Client: What is the target, and where does the binder sit?

Consultant: It is a deazaflavin-dependent oxidoreductase of the nitroreductase family, from a Deltaproteobacteria bacterium. The site spans a largely hydrophobic strand, a polar loop and a tryptophan-rich helical region. Every structure and outcome here is computed rather than measured, with binding judged from predicted interfaces.

Client: Here is the target: MKPDLAARLAALKDRSTLRITTRGRRTGKPHTVPIWFVADGTSLYLATLNAKRDWVRNLRKTPDVALEVGELRVRGRARVVTDPAFEGRIRDLLARKYWMAWIGSWFRMGPDATFRVDDLEVT

And the starting minibinder, of 88 residues: SITVDSILKLLSKNFPKYAPDFKKLLKSYNDDNKYDALKELVKLMKKEAGGDKKAKKKVANYIIFIADFMKNDDDDKVMELVEILESN

A model of the two together, with the target as the first chain:
């Protein structure tokens, strides 16, 4: 059997971005774009400084998403992060990850939206 | 808060060769040409990055960062910029 998902995500945690595929709101067609992320355990957390981006609007309508982290391909259901304490933890993880690009402080001030994708299934 | 001056400082620190060009582009863009300005910023950063893998990672992050600052909602435009970065 393959290594567990947590180990695979940990090996890929330092990648700058992942590719998210969402379904278009009007067309139903797939749309793929690179986005910022952090991996924690068996979950992926997604962030944006502009919640009006197409991928955000698409996932709010159809929360089932495909995610590609390097060669690892997974599917899951995205949920908005609304709990302030948990959001704070994710902001800290984002700030630490993107510190070397000199953009970490912007995540500490707060992304415009944050999503969690749990119960990922390898595809 | 994110400002034009803070972005100019970020880009000029990490890609100093084209700092005068960044200043011109960031101080002069408007809603009608903001995508063209962002595209030129990406091309200049890519030119300085060359084959440097760490520098290219910074460009990839800065594409997303600046596009979000400029309120560019269109993911197709972000993908086009990534394709410019990744082309030979």
């Amino acid at each position: 059997m393959k290594p567990d998902l947590a180990a695979r995500l940990a090996a890929l945690k330092d990648r700058s971005t992942l590719r998210i595929t969402t379904r278009g709101r009007r067309t139903g067609k797939p749309h793929t774009v690179p986005i910022w992320f952090v991996a924690d355990g068996t979950s992926l957390y997604l962030a944006t400084l502009n919640a009006k981006r197409d991928w955000v609007r698409n996932l709010r309508k159809t929360p089932d998403v495909a995610l590609e982290v390097g060669e690892l391909r997974v599917r899951g259901r995205a949920r908005v992060v609304t709990d302030p304490a948990f959001e704070g933890r994710i902001r800290d993880l984002l700030a630490r990850k993107y510190w070397m690009a000199w953009i970490g402080s912007w995540f500490r001030m707060g992304p415009d939206a944050t999503f969690r994708v749990d119960d990922l299934e390898v595809t | 808060s994110i400002t034009v001056d803070s972005i100019l400082k970020l880009l000029s620190k990490n890609f100093p060769k084209y700092a005068p060009d960044f200043k011109k582009l960031l101080k002069s863009y408007n809603d009608d040409n903001k995508y063209d300005a962002l595209k030129e910023l990406v091309k200049l950063m890519k030119k300085e990055a060359g084959g440097d893998k760490k520098a290219k990672k910074k460009v990839a992050n800065y594409i997303i960062f600046i596009a979000d600052f400029m309120k560019n909602d269109d993911d197709d435009k972000v993908m086009e910029l990534v394709e410019i970065l990744e082309s030979n």

Each round makes swaps in the parent, the best binder so far. What happens with tryptophan in place of Met79?

Consultant: It comes out behind in the prediction. Met79, on binder helix 5, lies against target Thr32, Val33 and Pro34. Tryptophan keeps these and reaches target Arg19, but other contacts shift, and binder Val78 leaves target Val33. The larger ring may disturb neighbouring packing.

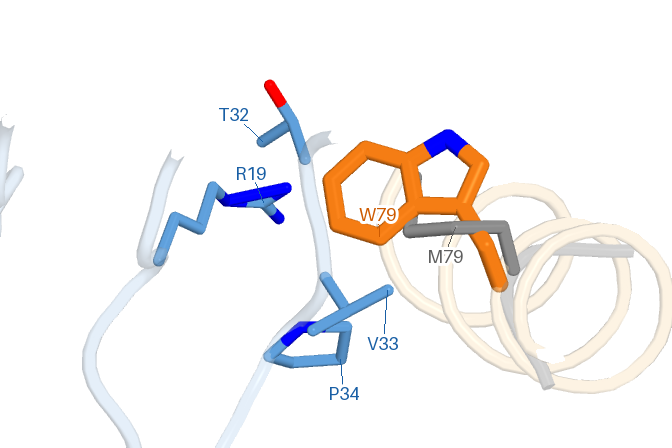
Tryptophan in place of Met79 near target Arg19 and Pro34, with the old side chain gray, the new orange and target residues blue. Dashes in these pictures mark polar contacts in a single prediction; the discussion ignores those that don't recur across predictions.

Client: How about glycine in place of Ile64, leucine in place of Asp75 and glutamine in place of Met79?

Consultant: Together they are predicted to destabilize the complex greatly, leaving no reliable pose. In the parent, Ile64 on helix 4 covers target Ile35 and Trp36, while Asp75 pairs with target Arg53. Losing either could matter, as could changing Met79.

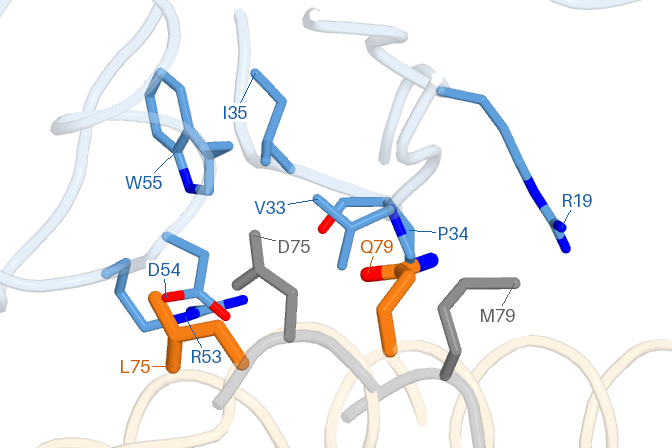
Leucine in place of Asp75 and glutamine in place of Met79, overlaid on the parent's pose near target Val33 and Arg53.

Client: And serine in place of Asp68?

Consultant: That is expected to hurt. Asp68, on helix 4, forms a salt bridge with target Arg53 and a hydrogen bond to the backbone of target Leu49. The variant's placement is uncertain, but a short, neutral serine cannot supply that charge pairing.

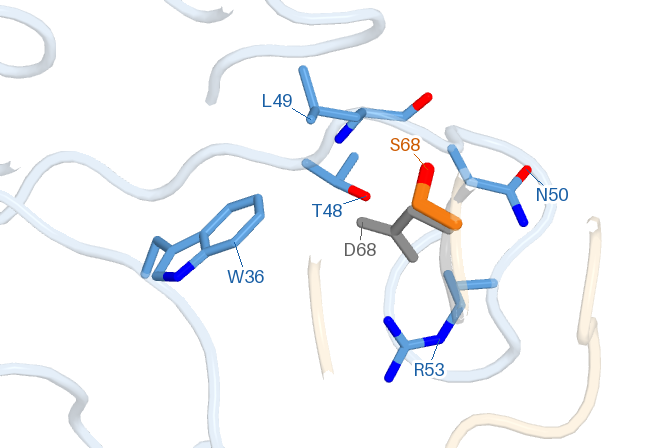
Serine in place of Asp68, overlaid on the parent's pose near target Leu49 and Arg53.

Client: What about aspartate in place of Val78 with glutamine in place of Met79?

Consultant: The pair falls far behind in the prediction, with no dependable pose. Both original residues rest on target Val33, so polar replacements probably suit this greasy strand poorly.

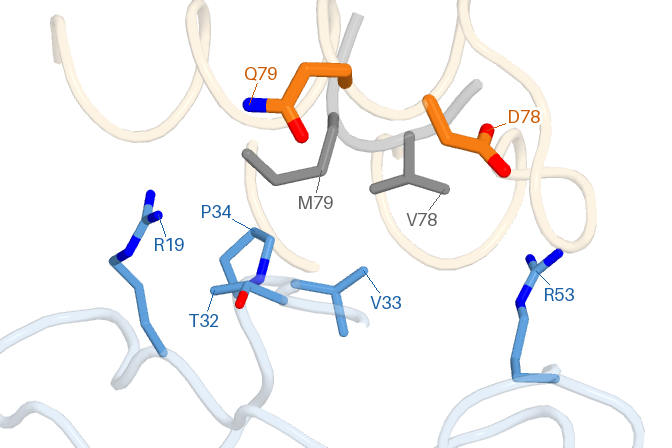
Aspartate in place of Val78 and glutamine in place of Met79, near target Val33 and Pro34.

Client: What does leucine in place of Asp75 do alone?

Consultant: It is expected to hurt badly. Besides pairing with target Arg53, Asp75 on helix 5 hydrogen-bonds to the backbone of target Trp55. Leucine's side chain can do neither, which likely outweighs any relief from repulsion by target Asp54. No clear pose emerges.

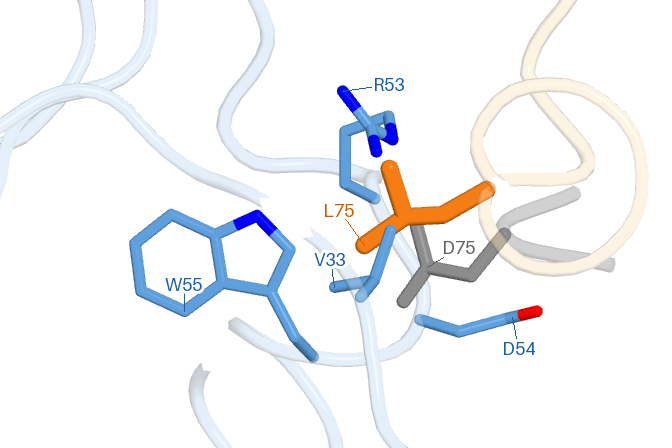
Leucine in place of Asp75, overlaid on the parent's pose near target Arg53, Asp54 and Trp55.

Client: And arginine in place of Ile64?

Consultant: This is predicted to destabilize the complex severely, and the binder's position becomes uncertain. A long, charged side chain is probably a poor match for target Ile35 and Trp36, where isoleucine nestles.

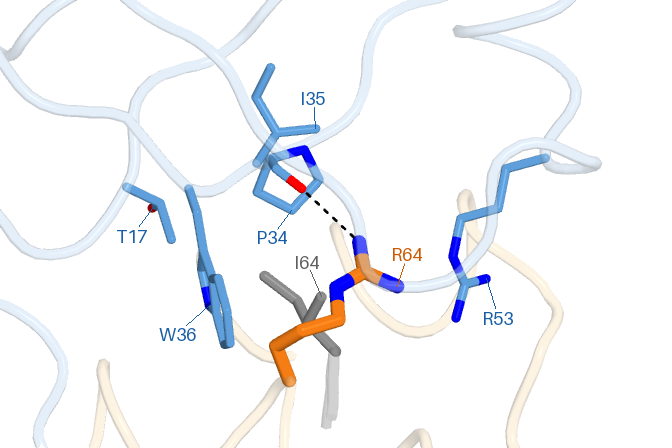
Arginine in place of Ile64, near target Ile35, Trp36 and Arg53.

Client: The next round has tyrosine in place of Ile2, leucine in place of Phe65 and isoleucine in place of Asn72.

Consultant: It comes out ahead in the prediction and becomes the parent. On helix 4, Leu65 keeps target Trp36 and Trp106 but gives up Leu49 and Ile103. Position 2, on helix 1, loses target Trp106, and loop position 72 still only grazes the target. Binder Asn61 gains a hydrogen bond to target Ser16, while binder Tyr62 loses one to target Ala101. These mixed changes single out no swap as the cause.

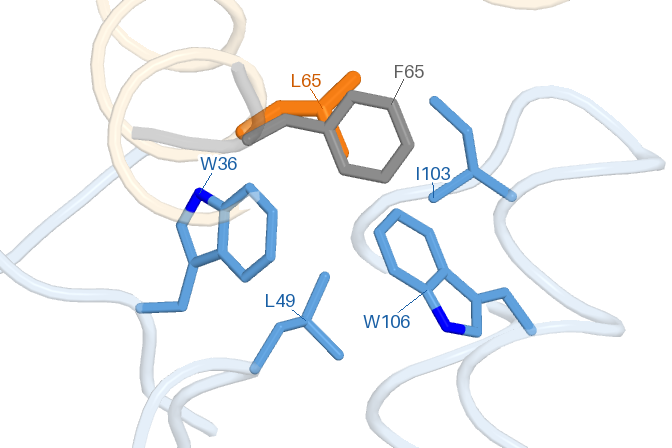
Leucine in place of Phe65, near target Trp36, Leu49, Ile103 and Trp106.

Client: What of lysine in place of Leu10 and serine in place of Asn61?

Consultant: They are expected to hurt. Lys10, on helix 1, keeps target Trp102 but loses Met100. Ser61, on helix 4, still hydrogen-bonds to target Ser16 but no longer reaches target Trp36 or Tyr98. Either swap could be responsible.

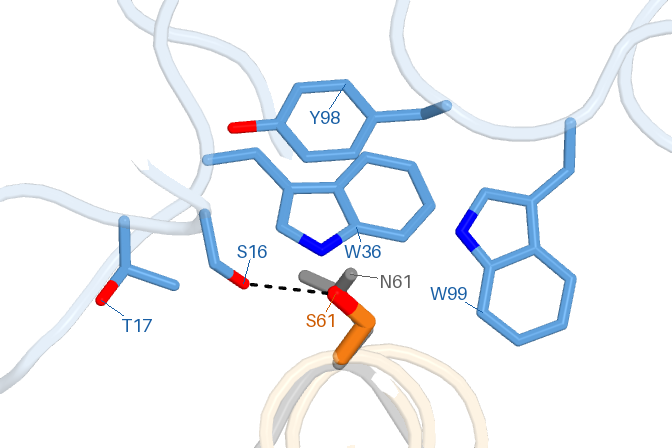
Serine in place of Asn61, near target Ser16, Trp36 and Tyr98.

Client: Then threonine in place of Asn61, serine in place of Tyr62 and glycine in place of Asp68?

Consultant: The prediction puts this far behind, without a trustworthy pose. Helix 4 gives up the amide that bonds to target Trp36, the ring against target Met100 and the charge facing target Arg53. Glycine may also loosen the helix.

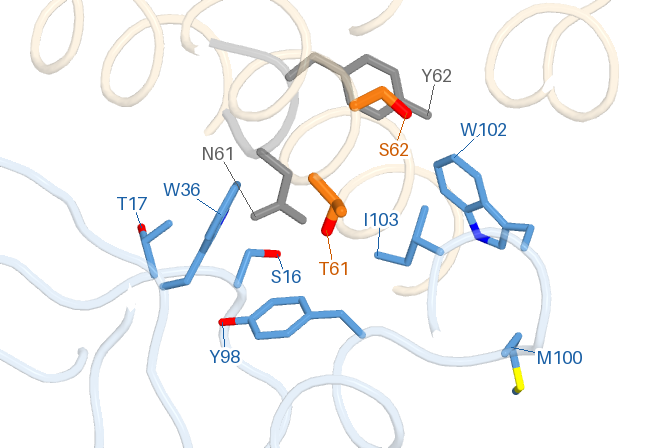
Threonine in place of Asn61 and serine in place of Tyr62, near target Ser16, Trp36 and Met100.

Client: How about asparagine in place of Tyr2, phenylalanine in place of Tyr62 and tryptophan in place of Met79?

Consultant: These are predicted to destabilize the complex greatly. Position 2 has no lasting contact either way, Phe62 leaves target Met100, and binder Asn61 loses target Tyr98. Trp79 lies against the strand that methionine only brushes in this parent. The contacts hardly explain so large a drop.

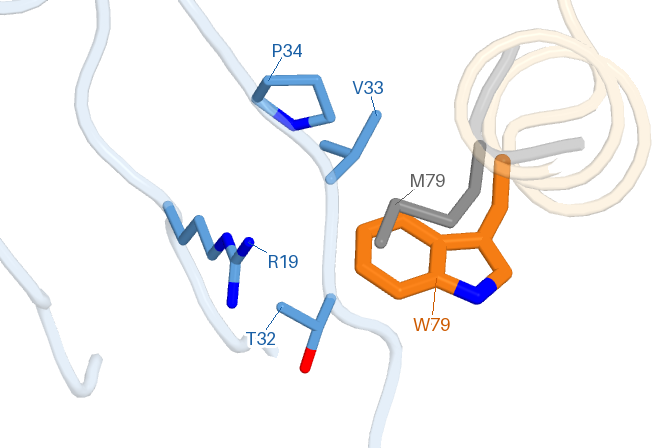
Tryptophan in place of Met79, near target Thr32, Val33 and Pro34.

Client: And glutamine in place of Asp76?

Consultant: It trails the parent in the prediction. Asp76, on helix 5, just skims target His31, whereas glutamine meets target Val33 and Arg53. The whole binder sits differently, so the cause may not be local.

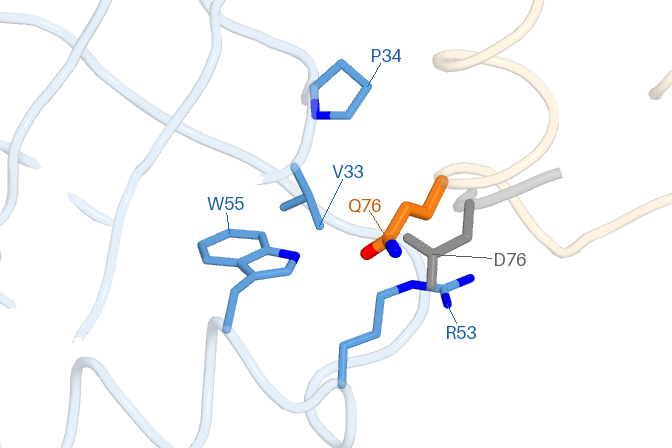
Glutamine in place of Asp76 near target Val33 and Arg53, with the parent overlaid on the new pose.

Client: What about tyrosine in place of Asp73, glutamate in place of Asp75 and glutamate in place of Met79?

Consultant: That set is expected to hurt a great deal, and yields no settled pose. Asp73, in a binder loop, hydrogen-bonds to target Asn50 in the parent. Glu75 keeps its charge but may be too long for aspartate's niche, though no round tests it alone.

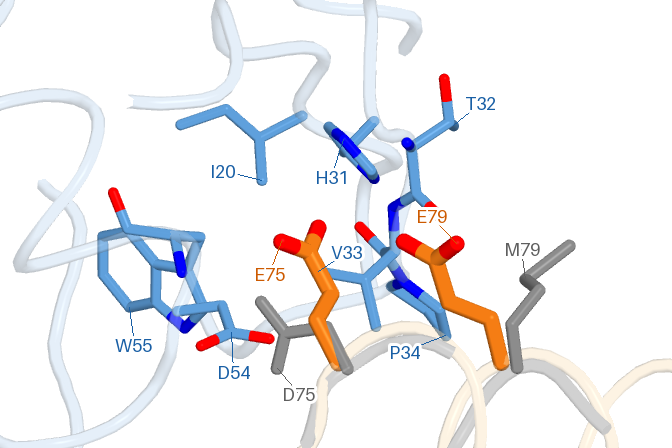
Glutamates in place of Asp75 and Met79, overlaid on the parent's pose near target Val33, Asp54 and Trp55.

Client: And isoleucine in place of Asp73?

Consultant: It comes out about level in the prediction, so the parent stays. The hydrogen bond to target Asn50 goes, as does binder Asp75's backbone bond to target Asp54. Yet Ile73 touches target Lys52 and Arg53 and retains its own backbone bond to target Asp54, suggesting that the main chain matters more here.

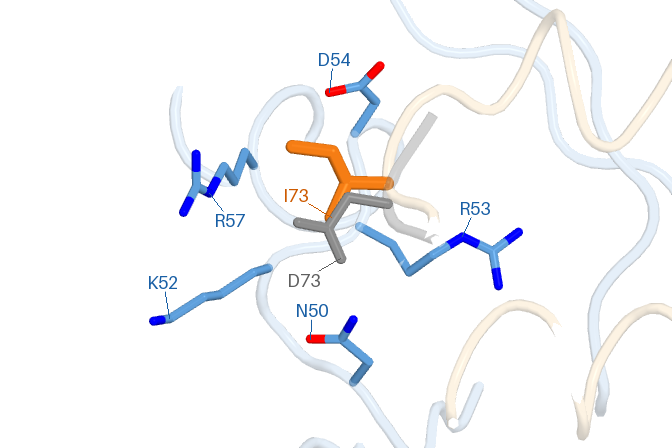
Isoleucine in place of Asp73, near target Asn50, Lys52, Arg53 and Asp54.

Client: Next, methionine in place of Leu10, aspartate in place of Asn61 and glycine in place of Asp75?

Consultant: A large destabilization is predicted, with no credible pose. Glycine removes the salt bridge to target Arg53, as leucine does, while Asp61 puts a charge where asparagine meets target Trp36 and Tyr98. Their effects cannot be separated from that of Met10.

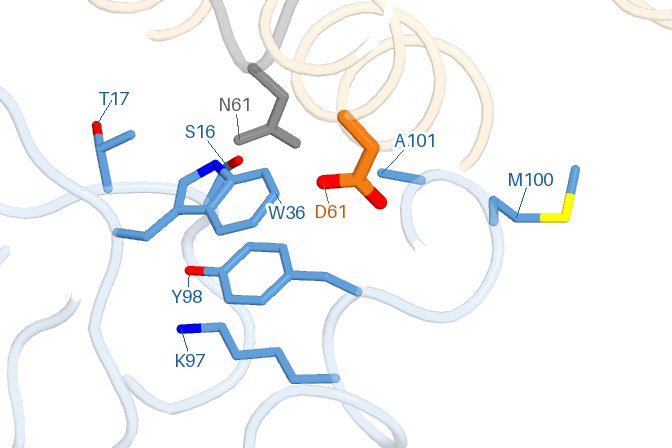
Aspartate in place of Asn61, near target Ser16, Trp36 and Tyr98.

Client: What about leucine in place of both Ala55 and Ile64?

Consultant: This is predicted to stabilize the complex, and both helix 4 swaps carry forward. Leu64 keeps target Ile35 and Trp36 and adds Pro34, perhaps because its branching fits the strand better. Position 55 has no persistent target contact, though it could contribute indirectly.

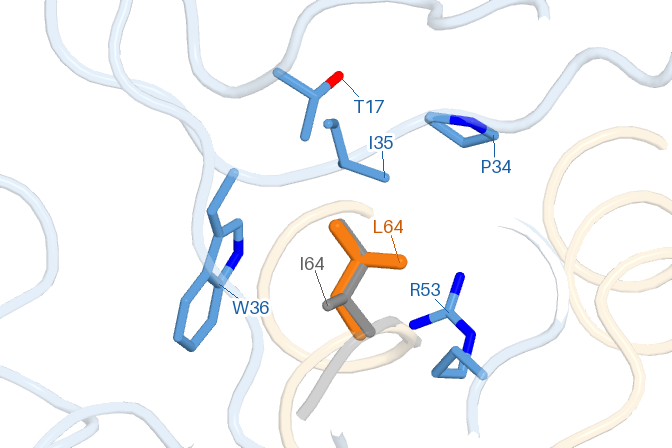
Leucine in place of Ile64, near target Pro34, Ile35 and Trp36.

Client: And isoleucine in place of Ala60?

Consultant: It is expected to help, and joins the parent. Alanine, on helix 4, makes no consistent contact, whereas isoleucine reaches target Pro34. That hydrophobic packing seems to outweigh binder Lys57 losing touch with target Ser16.

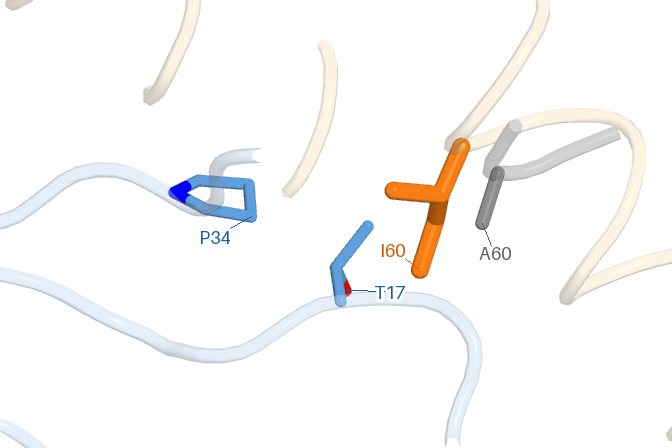
Isoleucine in place of Ala60, near target Thr17 and Pro34.

Client: How about aspartate in place of Thr3, serine in place of Asn61 and threonine in place of Leu64?

Consultant: The combination lands behind in the prediction. Ser61 loses target Ser16, though its backbone bonds to target Trp36. Thr64 trades target Pro34 and Ile35 for a hydrogen bond to target Arg53, possibly a poor exchange. Helix 1 contacts shift too, while position 3 stays off the interface.

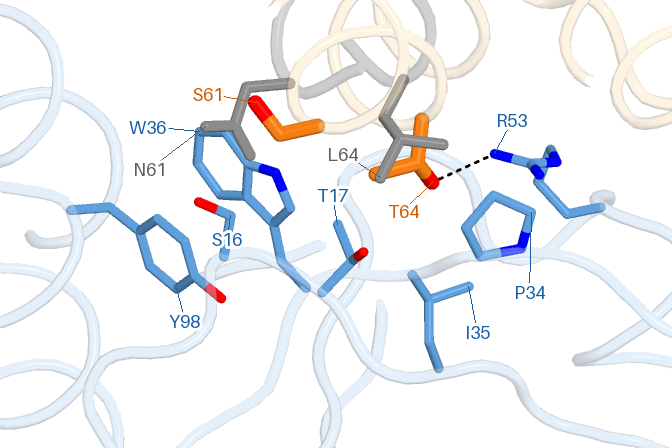
Serine in place of Asn61 and threonine in place of Leu64, near target Ser16, Pro34, Trp36 and Arg53.

Client: Which design is best overall?

Consultant: The one carrying Tyr2, Leu55, Ile60, Leu64, Leu65 and Ile72, which is far ahead of the start in the prediction and has a confidently modelled interface: SYTVDSILKLLSKNFPKYAPDFKKLLKSYNDDNKYDALKELVKLMKKEAGGDKKLKKKVINYILLIADFMKIDDDDKVMELVEILESN

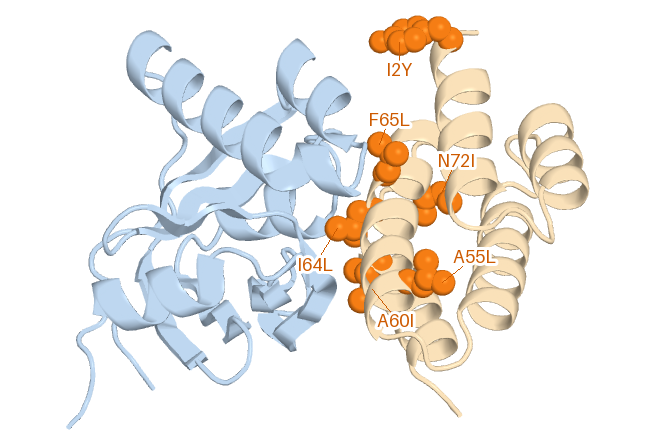
The final complex, with the target pale blue, the binder pale orange and side chains that differ from the start as orange spheres.

Client: So what does this target want from a binder?

Consultant: The predictions favor aspartates at binder positions 68 and 75, pairing with target Arg53 and bonding to nearby backbone, and asparagine at 61, bridging target Ser16 and Trp36. They favor aliphatic side chains at 60, 64 and 78 along the target strand from Val33 to Ile35, with leucines at 10 and 65 against the target's tryptophans. Binder position 73 tolerates isoleucine. They disfavor removing either key aspartate, arginine at 64, tryptophan at 79 and glutamine at 76. Evidence against serine at 61 or polar residues at 78 and 79 comes only from combined swaps.